# Mutating a nanobody against a Rieske protein

The target is a Rieske (2Fe-2S) protein from Pseudomonadota, possibly a single domain of it. The binding site spans several strands and nearby loops, mixing charged and hydrophobic side chains.

Target sequence: MKEILLADFDEIPERGRKIFSVEGVQVGIFRIDDQIYAWRNTCPHQGGPVCQGKLMRAVEERLDDQHRSLGVHFIEGSLNIICPWHGYEFDVRTGRYAGAADLHLIPQPHQVREGKIYVSIDD

Starting nanobody, 117 residues: QVQLQESGGGLVQPGGSLRLSCAASGSSIIDKSIGWYRQAPGKQREPVAISVDEGITVYAEPVKGRFTISRDNAQNKVYLQMNSLKPEDTAVYYCWLFDYILRRLSWGQGTQVTVSS

In silico complex, binder last:
Amino acid sequence: MKEILLADFDEIPERGRKIFSVEGVQVGIFRIDDQIYAWRNTCPHQGGPVCQGKLMRAVEERLDDQHRSLGVHFIEGSLNIICPWHGYEFDVRTGRYAGAADLHLIPQPHQVREGKIYVSIDD
Amino acid sequence: QVQLQESGGGLVQPGGSLRLSCAASGSSIIDKSIGWYRQAPGKQREPVAISVDEGITVYAEPVKGRFTISRDNAQNKVYLQMNSLKPEDTAVYYCWLFDYILRRLSWGQGTQVTVSS
Repeated sequence: MKEILLADFDEIPERGRKIFSVEGVQVGIFRIDDQIYAWRNTCPHQGGPVCQGKLMRAVEERLDDQHRSLGVHFIEGSLNIICPWHGYEFDVRTGRYAGAADLHLIPQPHQVREGKIYVSIDD
Repeated sequence: QVQLQESGGGLVQPGGSLRLSCAASGSSIIDKSIGWYRQAPGKQREPVAISVDEGITVYAEPVKGRFTISRDNAQNKVYLQMNSLKPEDTAVYYCWLFDYILRRLSWGQGTQVTVSS
């Protein structure tokens, strides 16, 4: 493992992301409420460029007392990344797939120190 | 429901070019991902090029630098310009759309591309 200075914290837009390529590895760096989340740009489904997908709030179907649909509504405060290849949707904070399968984004080891973002890459 | 209709496939020699077109109807392509998959005989359907939105496109590695996807929201169409074609590009090419609100995939019926000498 070696540690590489990747970026300044302020380069990452709030509720947004940047994609970096470092020594043949592509990583997505996300910022939510001034916290950094780092994921590999490789979808666990079939290897698609998941971090280049669409960022949007999670959605839910709301039901009435008779289990009839009241429509689809955004979940406030959430942020999901949707892989552009097959539409697999993941929570950016936890990396977990939104569906029933046990699937998650591939973690990228990182640290934030003195306003700078470092990533750990295998030698 | 969105319906997708491909056109522009055909037979071409190696090194040649083709331009595929996909017309969408029943819904606007604005705010949706739209693009192209392909399936060669005996292989799984694989992504080729996806327009995530107006500003983001993604390409599969075998086609980078040779294929260009473009989107025309006003005409509700997406195009695939295929240059420097190789025999391994031979496949049925499918238009593909993902609706982010409905979380729904839609597929066209496909157009055959054959690269042969």

Numbering runs sequentially along each chain, without an antibody scheme. All structures and outcomes here are computed predictions, untested by experiment. Each candidate mutates the best binder so far, the baseline, and is compared with it.

## Y100F

Q: The binder's Tyr100, in CDR3, rests against target Lys54, Met56 and Ile82. Is the Y100F variant predicted to be the better binder?

A: No, predicted worse. Phenylalanine reaches the same residues, though binder Trp96 loses contact with target Trp85. The missing hydroxyl may matter, but no hydrogen bond is seen to account for it.

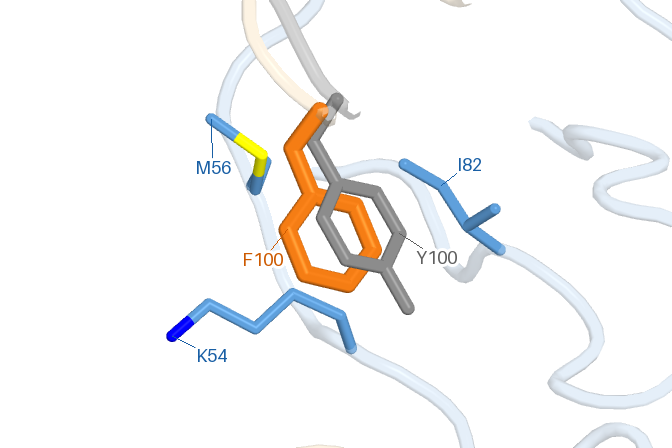
Y100F beside Lys54, Met56 and Ile82, with the old side chain gray, the new one orange and target residues blue. In every panel, a dashed line is a polar contact in that particular model; the text follows the consensus of the predictions, so the two can differ.

## I56F + R103F

Q: Ile56 in CDR2 grazes target Arg17 and Gln52, while Arg103 in CDR3 forms a salt bridge with target Glu89. Is I56F + R103F likely to make the binder stickier?

A: No, likely less sticky. Both rings settle against their predecessors' partners, but Phe103 cannot pair with a charge. That may be the cost, although neither mutation is isolated.

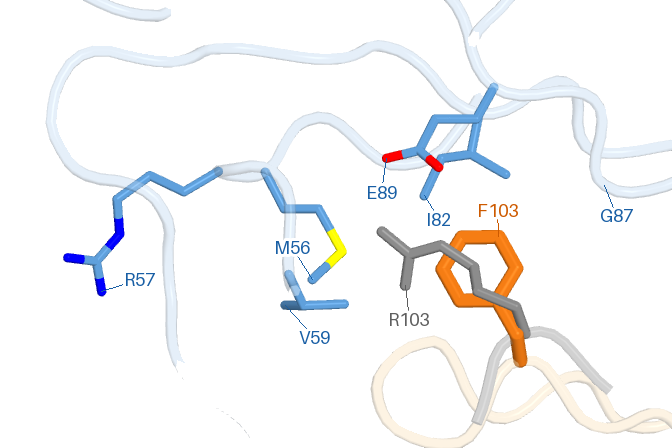
R103F near target Val59, Ile82 and Glu89.

## Y100L + R103D

Q: Tyr100 covers target Lys54, Met56 and Ile82, and Arg103 pairs with target Glu89. Might Y100L + R103D make this a weaker binder?

A: Yes, predicted much weaker, with no reliable binding position. Removing the ring while placing an acid beside a glutamate plausibly harms both spots.

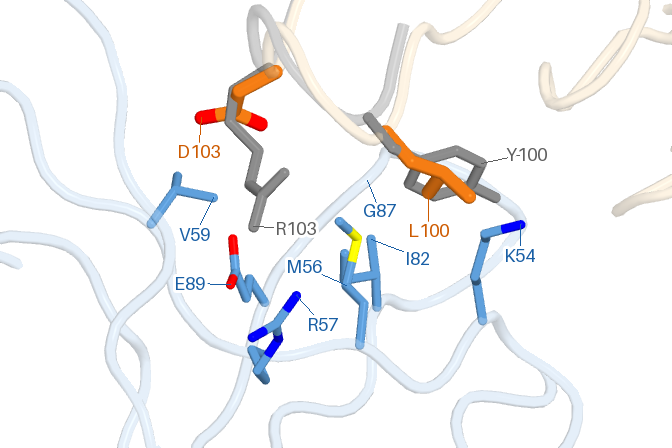
Y100L + R103D laid onto the baseline's pose, near target Lys54, Met56, Ile82 and Glu89.

## R103K + L105Y

Q: Arg103 bridges to target Glu89, and Leu105, also in CDR3, only brushes target His86. Would R103K + L105Y disrupt binding?

A: No, it enhances predicted binding and becomes the baseline. Lys103 preserves the salt bridge, while Tyr105 lies against His86 and hydrogen-bonds to its backbone. The added contact may help, but the mutations share the credit.

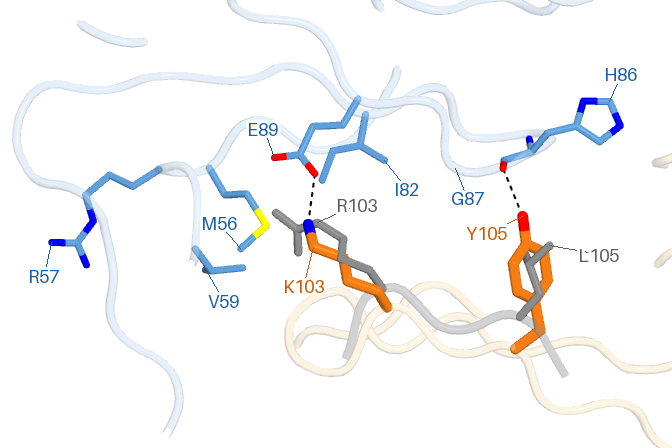
R103K + L105Y near target His86, Gly87 and Glu89.

## T57I + V58P

Q: In CDR2, Thr57 skims target Gln52, and Val58 sits against target Pro49, Gln52 and Pro84. Is T57I + V58P predicted to bind better?

A: No, predicted comparable, so the baseline stays. Ile57 has no lasting partner, while Pro58 retains valine's contacts and adds target Trp85. Binder Tyr105 loses its hydrogen bond, so gains and losses may cancel.

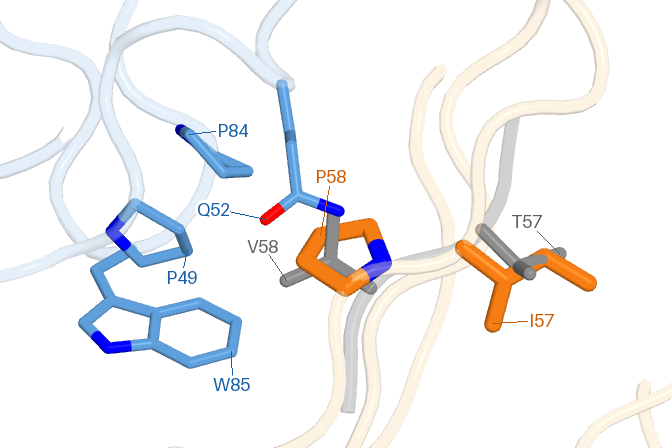
T57I + V58P near target Pro49, Gln52, Pro84 and Trp85.

## I56Q

Q: Ile56 lightly touches target Arg17, Gln52 and Gly53. Is I56Q likely to make the binder stickier?

A: Yes, likely stickier, and it is carried forward. Gln56 only grazes Arg17 and Gln52, and binder Val58 loses its packing against Gln52. The contacts leave this gain unexplained.

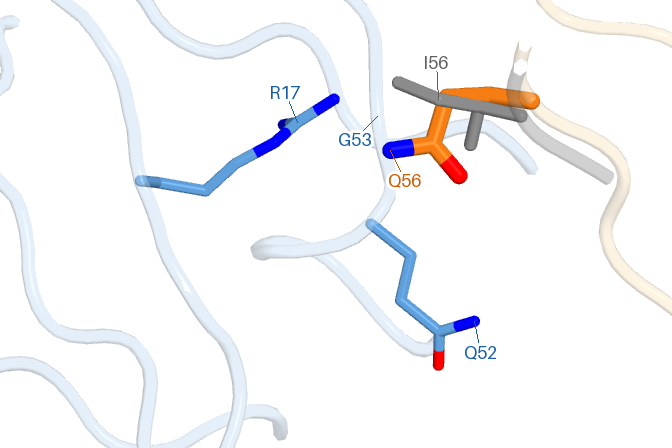
I56Q beside target Arg17, Gln52 and Gly53.

## F98R + Y105I

Q: Phe98 in CDR3 now just brushes target Ile82, and Tyr105 hydrogen-bonds to the backbone of target His86. Might F98R + Y105I weaken binding?

A: Not weaker; predicted stronger, in fact, making this the baseline. Arg98 skims target His86 and Gly87, Ile105 has no stable partner, and Lys103 loses its salt bridge. Binder Gln56 and Val58 now press against target Gln52, so a shift in overall fit may be responsible. Neither mutation can claim the gain alone.

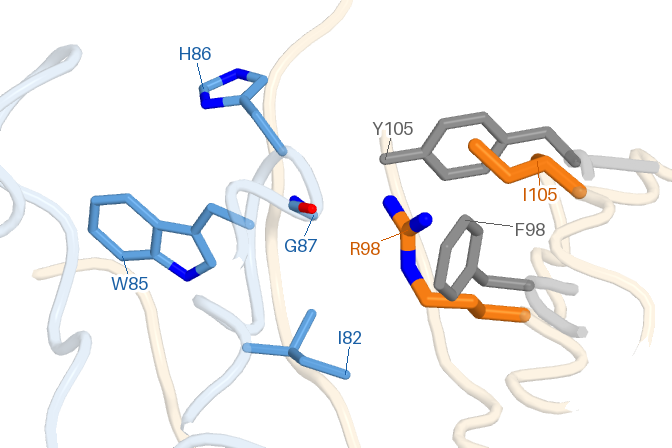
F98R + Y105I near target Ile82, Trp85, His86 and Gly87.

## D31Y + I101F

Q: Asp31 in CDR1 grazes target Lys54, and Ile101 in CDR3 leans on target Phe74. Would D31Y + I101F disrupt binding?

A: Yes, predicted binding suffers. Tyr31 still only grazes Lys54, while Phe101 keeps Phe74 and adds target Val59. Losing a negative charge near the lysine could outweigh the extra packing, though the mutations are not separated.

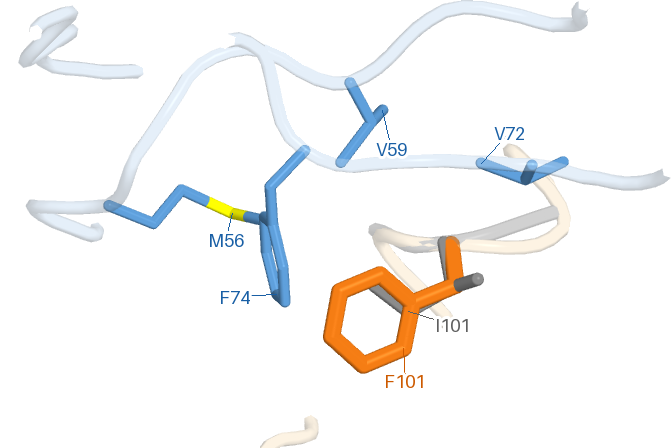
I101F near target Val59, Val72 and Phe74.

## Q56L

Q: Gln56 rests against target Arg17 and Gln52. Is the Q56L variant predicted to be the better binder?

A: No, predicted comparable, and glutamine stays. Leu56 touches those residues and target Gly53 only lightly, while binder Asp31 gains a backbone hydrogen bond to target Lys54. Since leucine does as well, polarity alone probably does not explain glutamine's advantage over isoleucine.

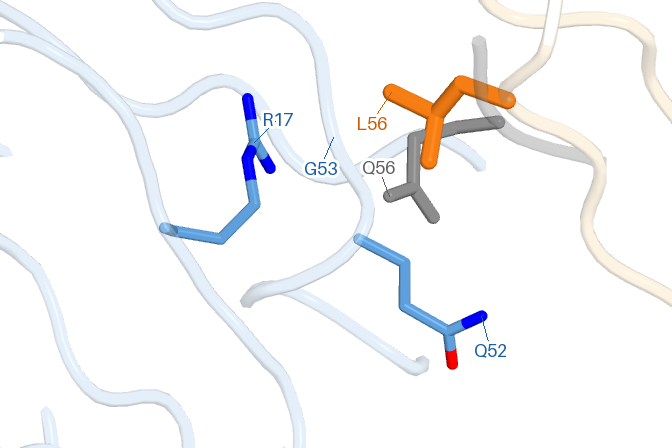
Q56L beside target Arg17, Gln52 and Gly53.

## Y100V

Q: Tyr100 still lies across target Lys54, Met56 and Ile82. Is Y100V likely to make the binder stickier?

A: No, likely far less sticky. Valine touches the same residues, and binder Lys103 even regains its salt bridge with target Glu89. A short, branched side chain presumably covers this patch much less fully than a ring.

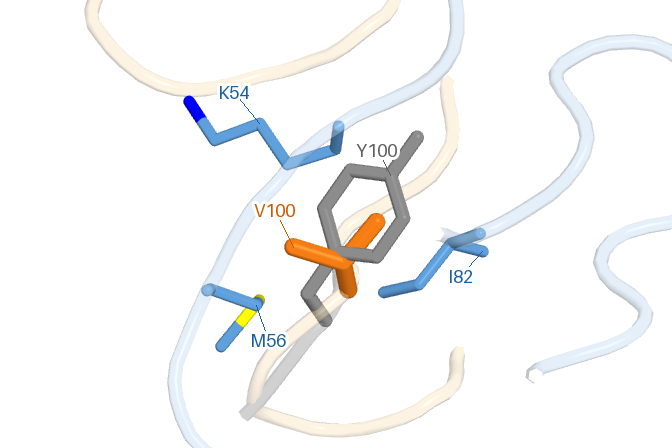
Y100V beside target Lys54, Met56 and Ile82.

## Y59F + R98G

Q: Tyr59 in CDR2 brushes target Trp85, and Arg98 skims target His86 and Gly87. Might Y59F + R98G make this a weaker binder?

A: Yes, predicted much weaker, and the nanobody docks differently. Phe59 now grazes target Ile19 and Gln52, and Gly98 grazes target Pro84 and Trp85. Glycine may loosen CDR3, but its effect is not isolated.

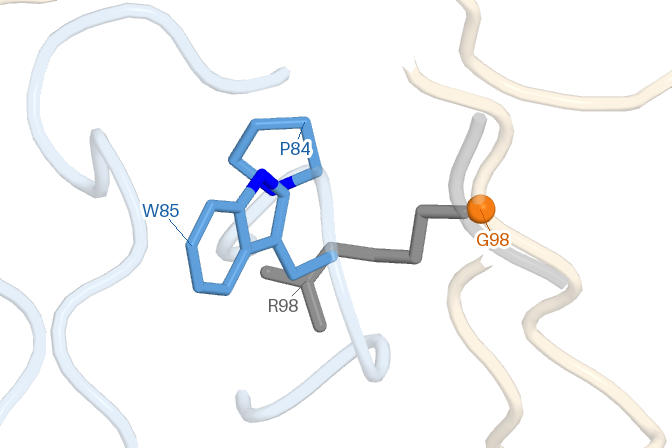
R98G near target Pro84 and Trp85, with the old binder laid onto the new pose.

## D31Y + D53S

Q: Asp31 lightly touches target Lys54, and Asp53 in CDR2 forms a salt bridge with that lysine. Would D31Y + D53S disrupt binding?

A: Yes, binding is predicted to suffer. Tyr31 makes a backbone hydrogen bond to Lys54, but Ser53 hardly reaches it. Removing both acids from around this positive charge probably costs more than the new contacts return.

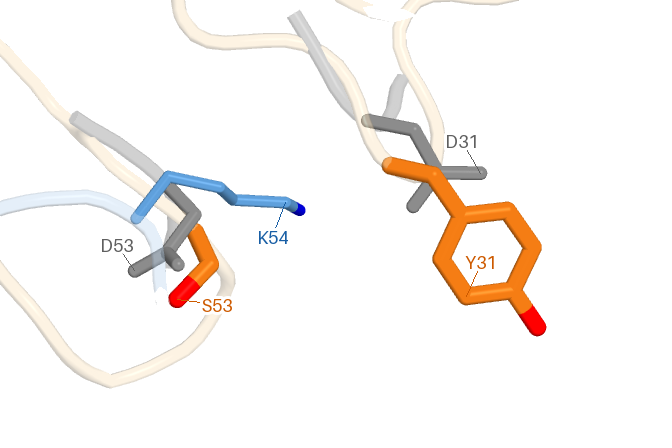
D31Y + D53S around target Lys54.

## D53S + Y100K

Q: Asp53 pairs with target Lys54, while Tyr100 packs against that lysine and target Met56 and Ile82. Is D53S + Y100K predicted to bind better?

A: No, predicted far worse, with no dependable docking. Lys54 loses its acidic partner and would face another lysine in place of a ring, a combination likely to repel.

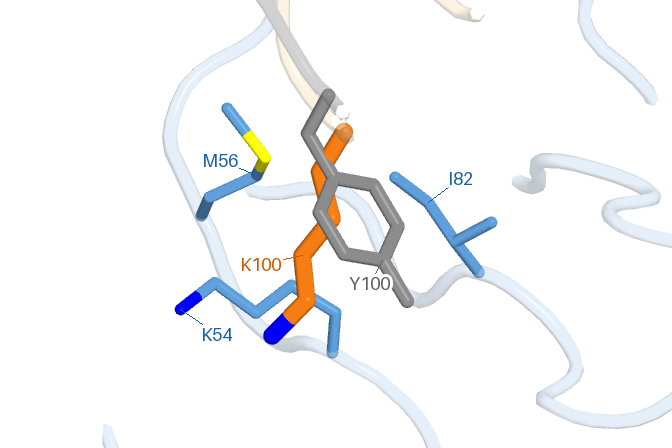
Y100K laid onto the baseline's pose, beside target Lys54, Met56 and Ile82.

## Y59M

Q: Tyr59 makes only glancing contact with target Trp85. Is Y59M likely to make the binder stickier?

A: No, likely unchanged, so tyrosine stays. Met59 has no consistent target contact, suggesting that this position contributes little directly.

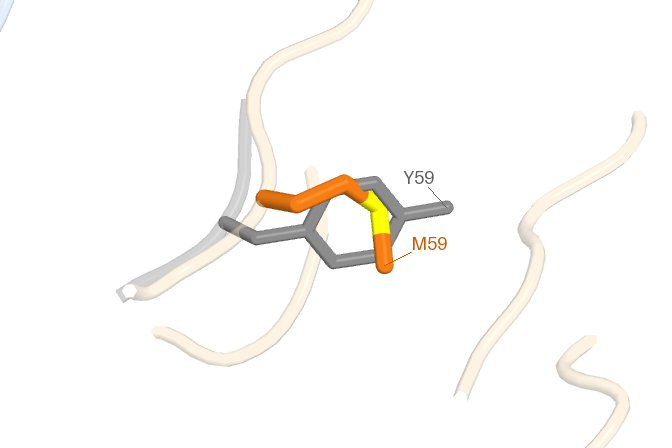
Y59M, with no target residue close enough to be drawn.

## I101E + K103R

Q: Ile101 leans on target Phe74, and Lys103 brushes target Val59 and Glu89. Might I101E + K103R weaken binding?

A: Yes, predicted weaker. Arg103 forms a salt bridge with Glu89, but Glu101 scarcely touches Phe74. An acid suits that hydrophobic surface poorly, making it the likelier cause, though neither mutation is tested alone.

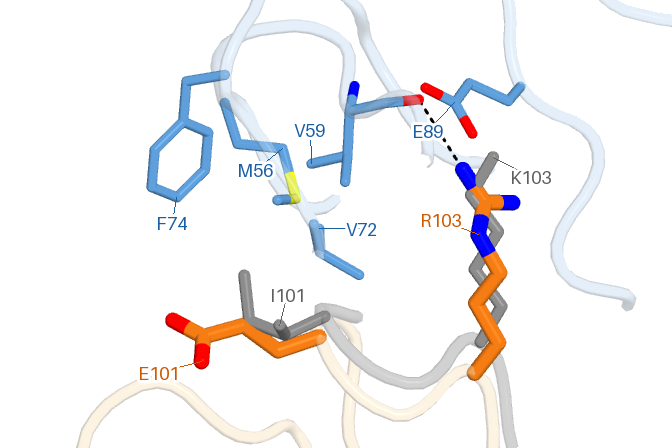
I101E + K103R near target Val59, Phe74 and Glu89.

## I50V + I101W

Q: Ile50 in CDR2 sits against target Trp85, and Ile101 against target Phe74. Would I50V + I101W disrupt binding?

A: No, predicted binding looks undisturbed, and the baseline stays. Val50 keeps Trp85, while Trp101 spreads across target Val59, Val72, His73 and Phe74. There seems to be room for bulk here, but the pair brings no net benefit.

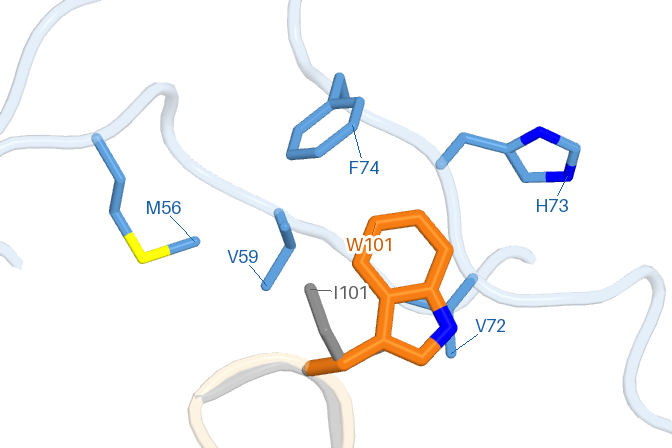
I101W against target Val59, Val72, His73 and Phe74.

## Y59F + Y100L

Q: Tyr59 grazes target Trp85, and Tyr100 covers target Lys54, Met56 and Ile82. Is Y59F + Y100L predicted to bind better?

A: No, predicted worse. Phe59 still grazes Trp85, while Leu100 holds Lys54 and Ile82 but loses Met56. Because position 59 tolerates methionine, the lost ring at 100 is the likelier cause.

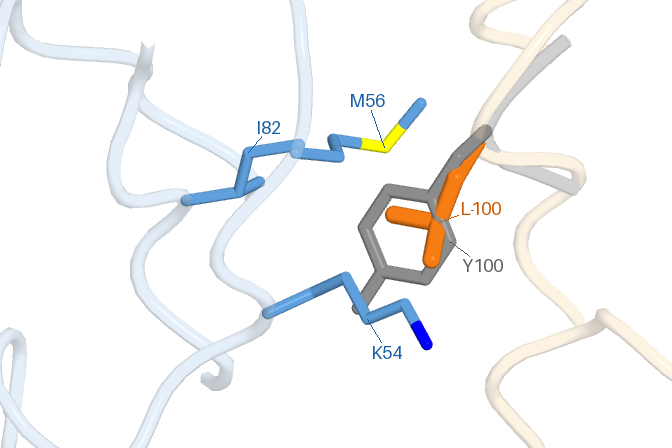
Y100L beside target Lys54, Met56 and Ile82.

## The resulting design

The best design is the baseline established by F98R + Y105I. Relative to the start it carries I56Q + F98R + R103K + L105I, and it is predicted to bind far better, with a confidently modelled interface.

Final sequence: QVQLQESGGGLVQPGGSLRLSCAASGSSIIDKSIGWYRQAPGKQREPVAISVDEGQTVYAEPVKGRFTISRDNAQNKVYLQMNSLKPEDTAVYYCWLRDYILKRISWGQGTQVTVSS

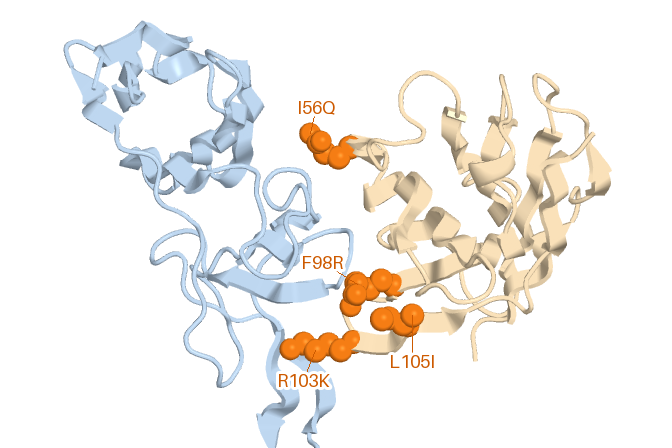
The whole final complex, with the target pale blue, the binder pale orange and side chains that differ from the start as orange spheres.

## What this target wants from a binder

The predictions favor tyrosine at binder position 100, spread over target Lys54, Met56 and Ile82. Every candidate replacing it fares worse, including phenylalanine and valine on their own. They also favor keeping Asp53 paired with Lys54, and perhaps Asp31 nearby, although that evidence comes from paired mutations.

Around target Trp85, the modelled interface uses a backbone hydrogen bond from framework Tyr37 and packing from Pro47, Ile50 and Val58. Binder Val52 rests against target Gly53 and Lys54. Tyr37, Pro47 and Val52 are never varied, while compact nonpolar alternatives at 50 and 58 appear tolerated. Position 101 seems to suit a hydrophobic side chain against target Phe74, with no demonstrated reward for extra bulk.

At the edges, the predictions favor glutamine over isoleucine at 56, with leucine comparable to glutamine, and Arg98 together with Ile105. A basic residue at 103 is the safer choice near target Glu89, though the best design does without that salt bridge.

They argue against small or charged replacements at 100, stripping acids from around Lys54 and, less certainly, acids at 101 or 103 and glycine at 98. Extra contacts alone are a poor guide to better predicted binding on this surface.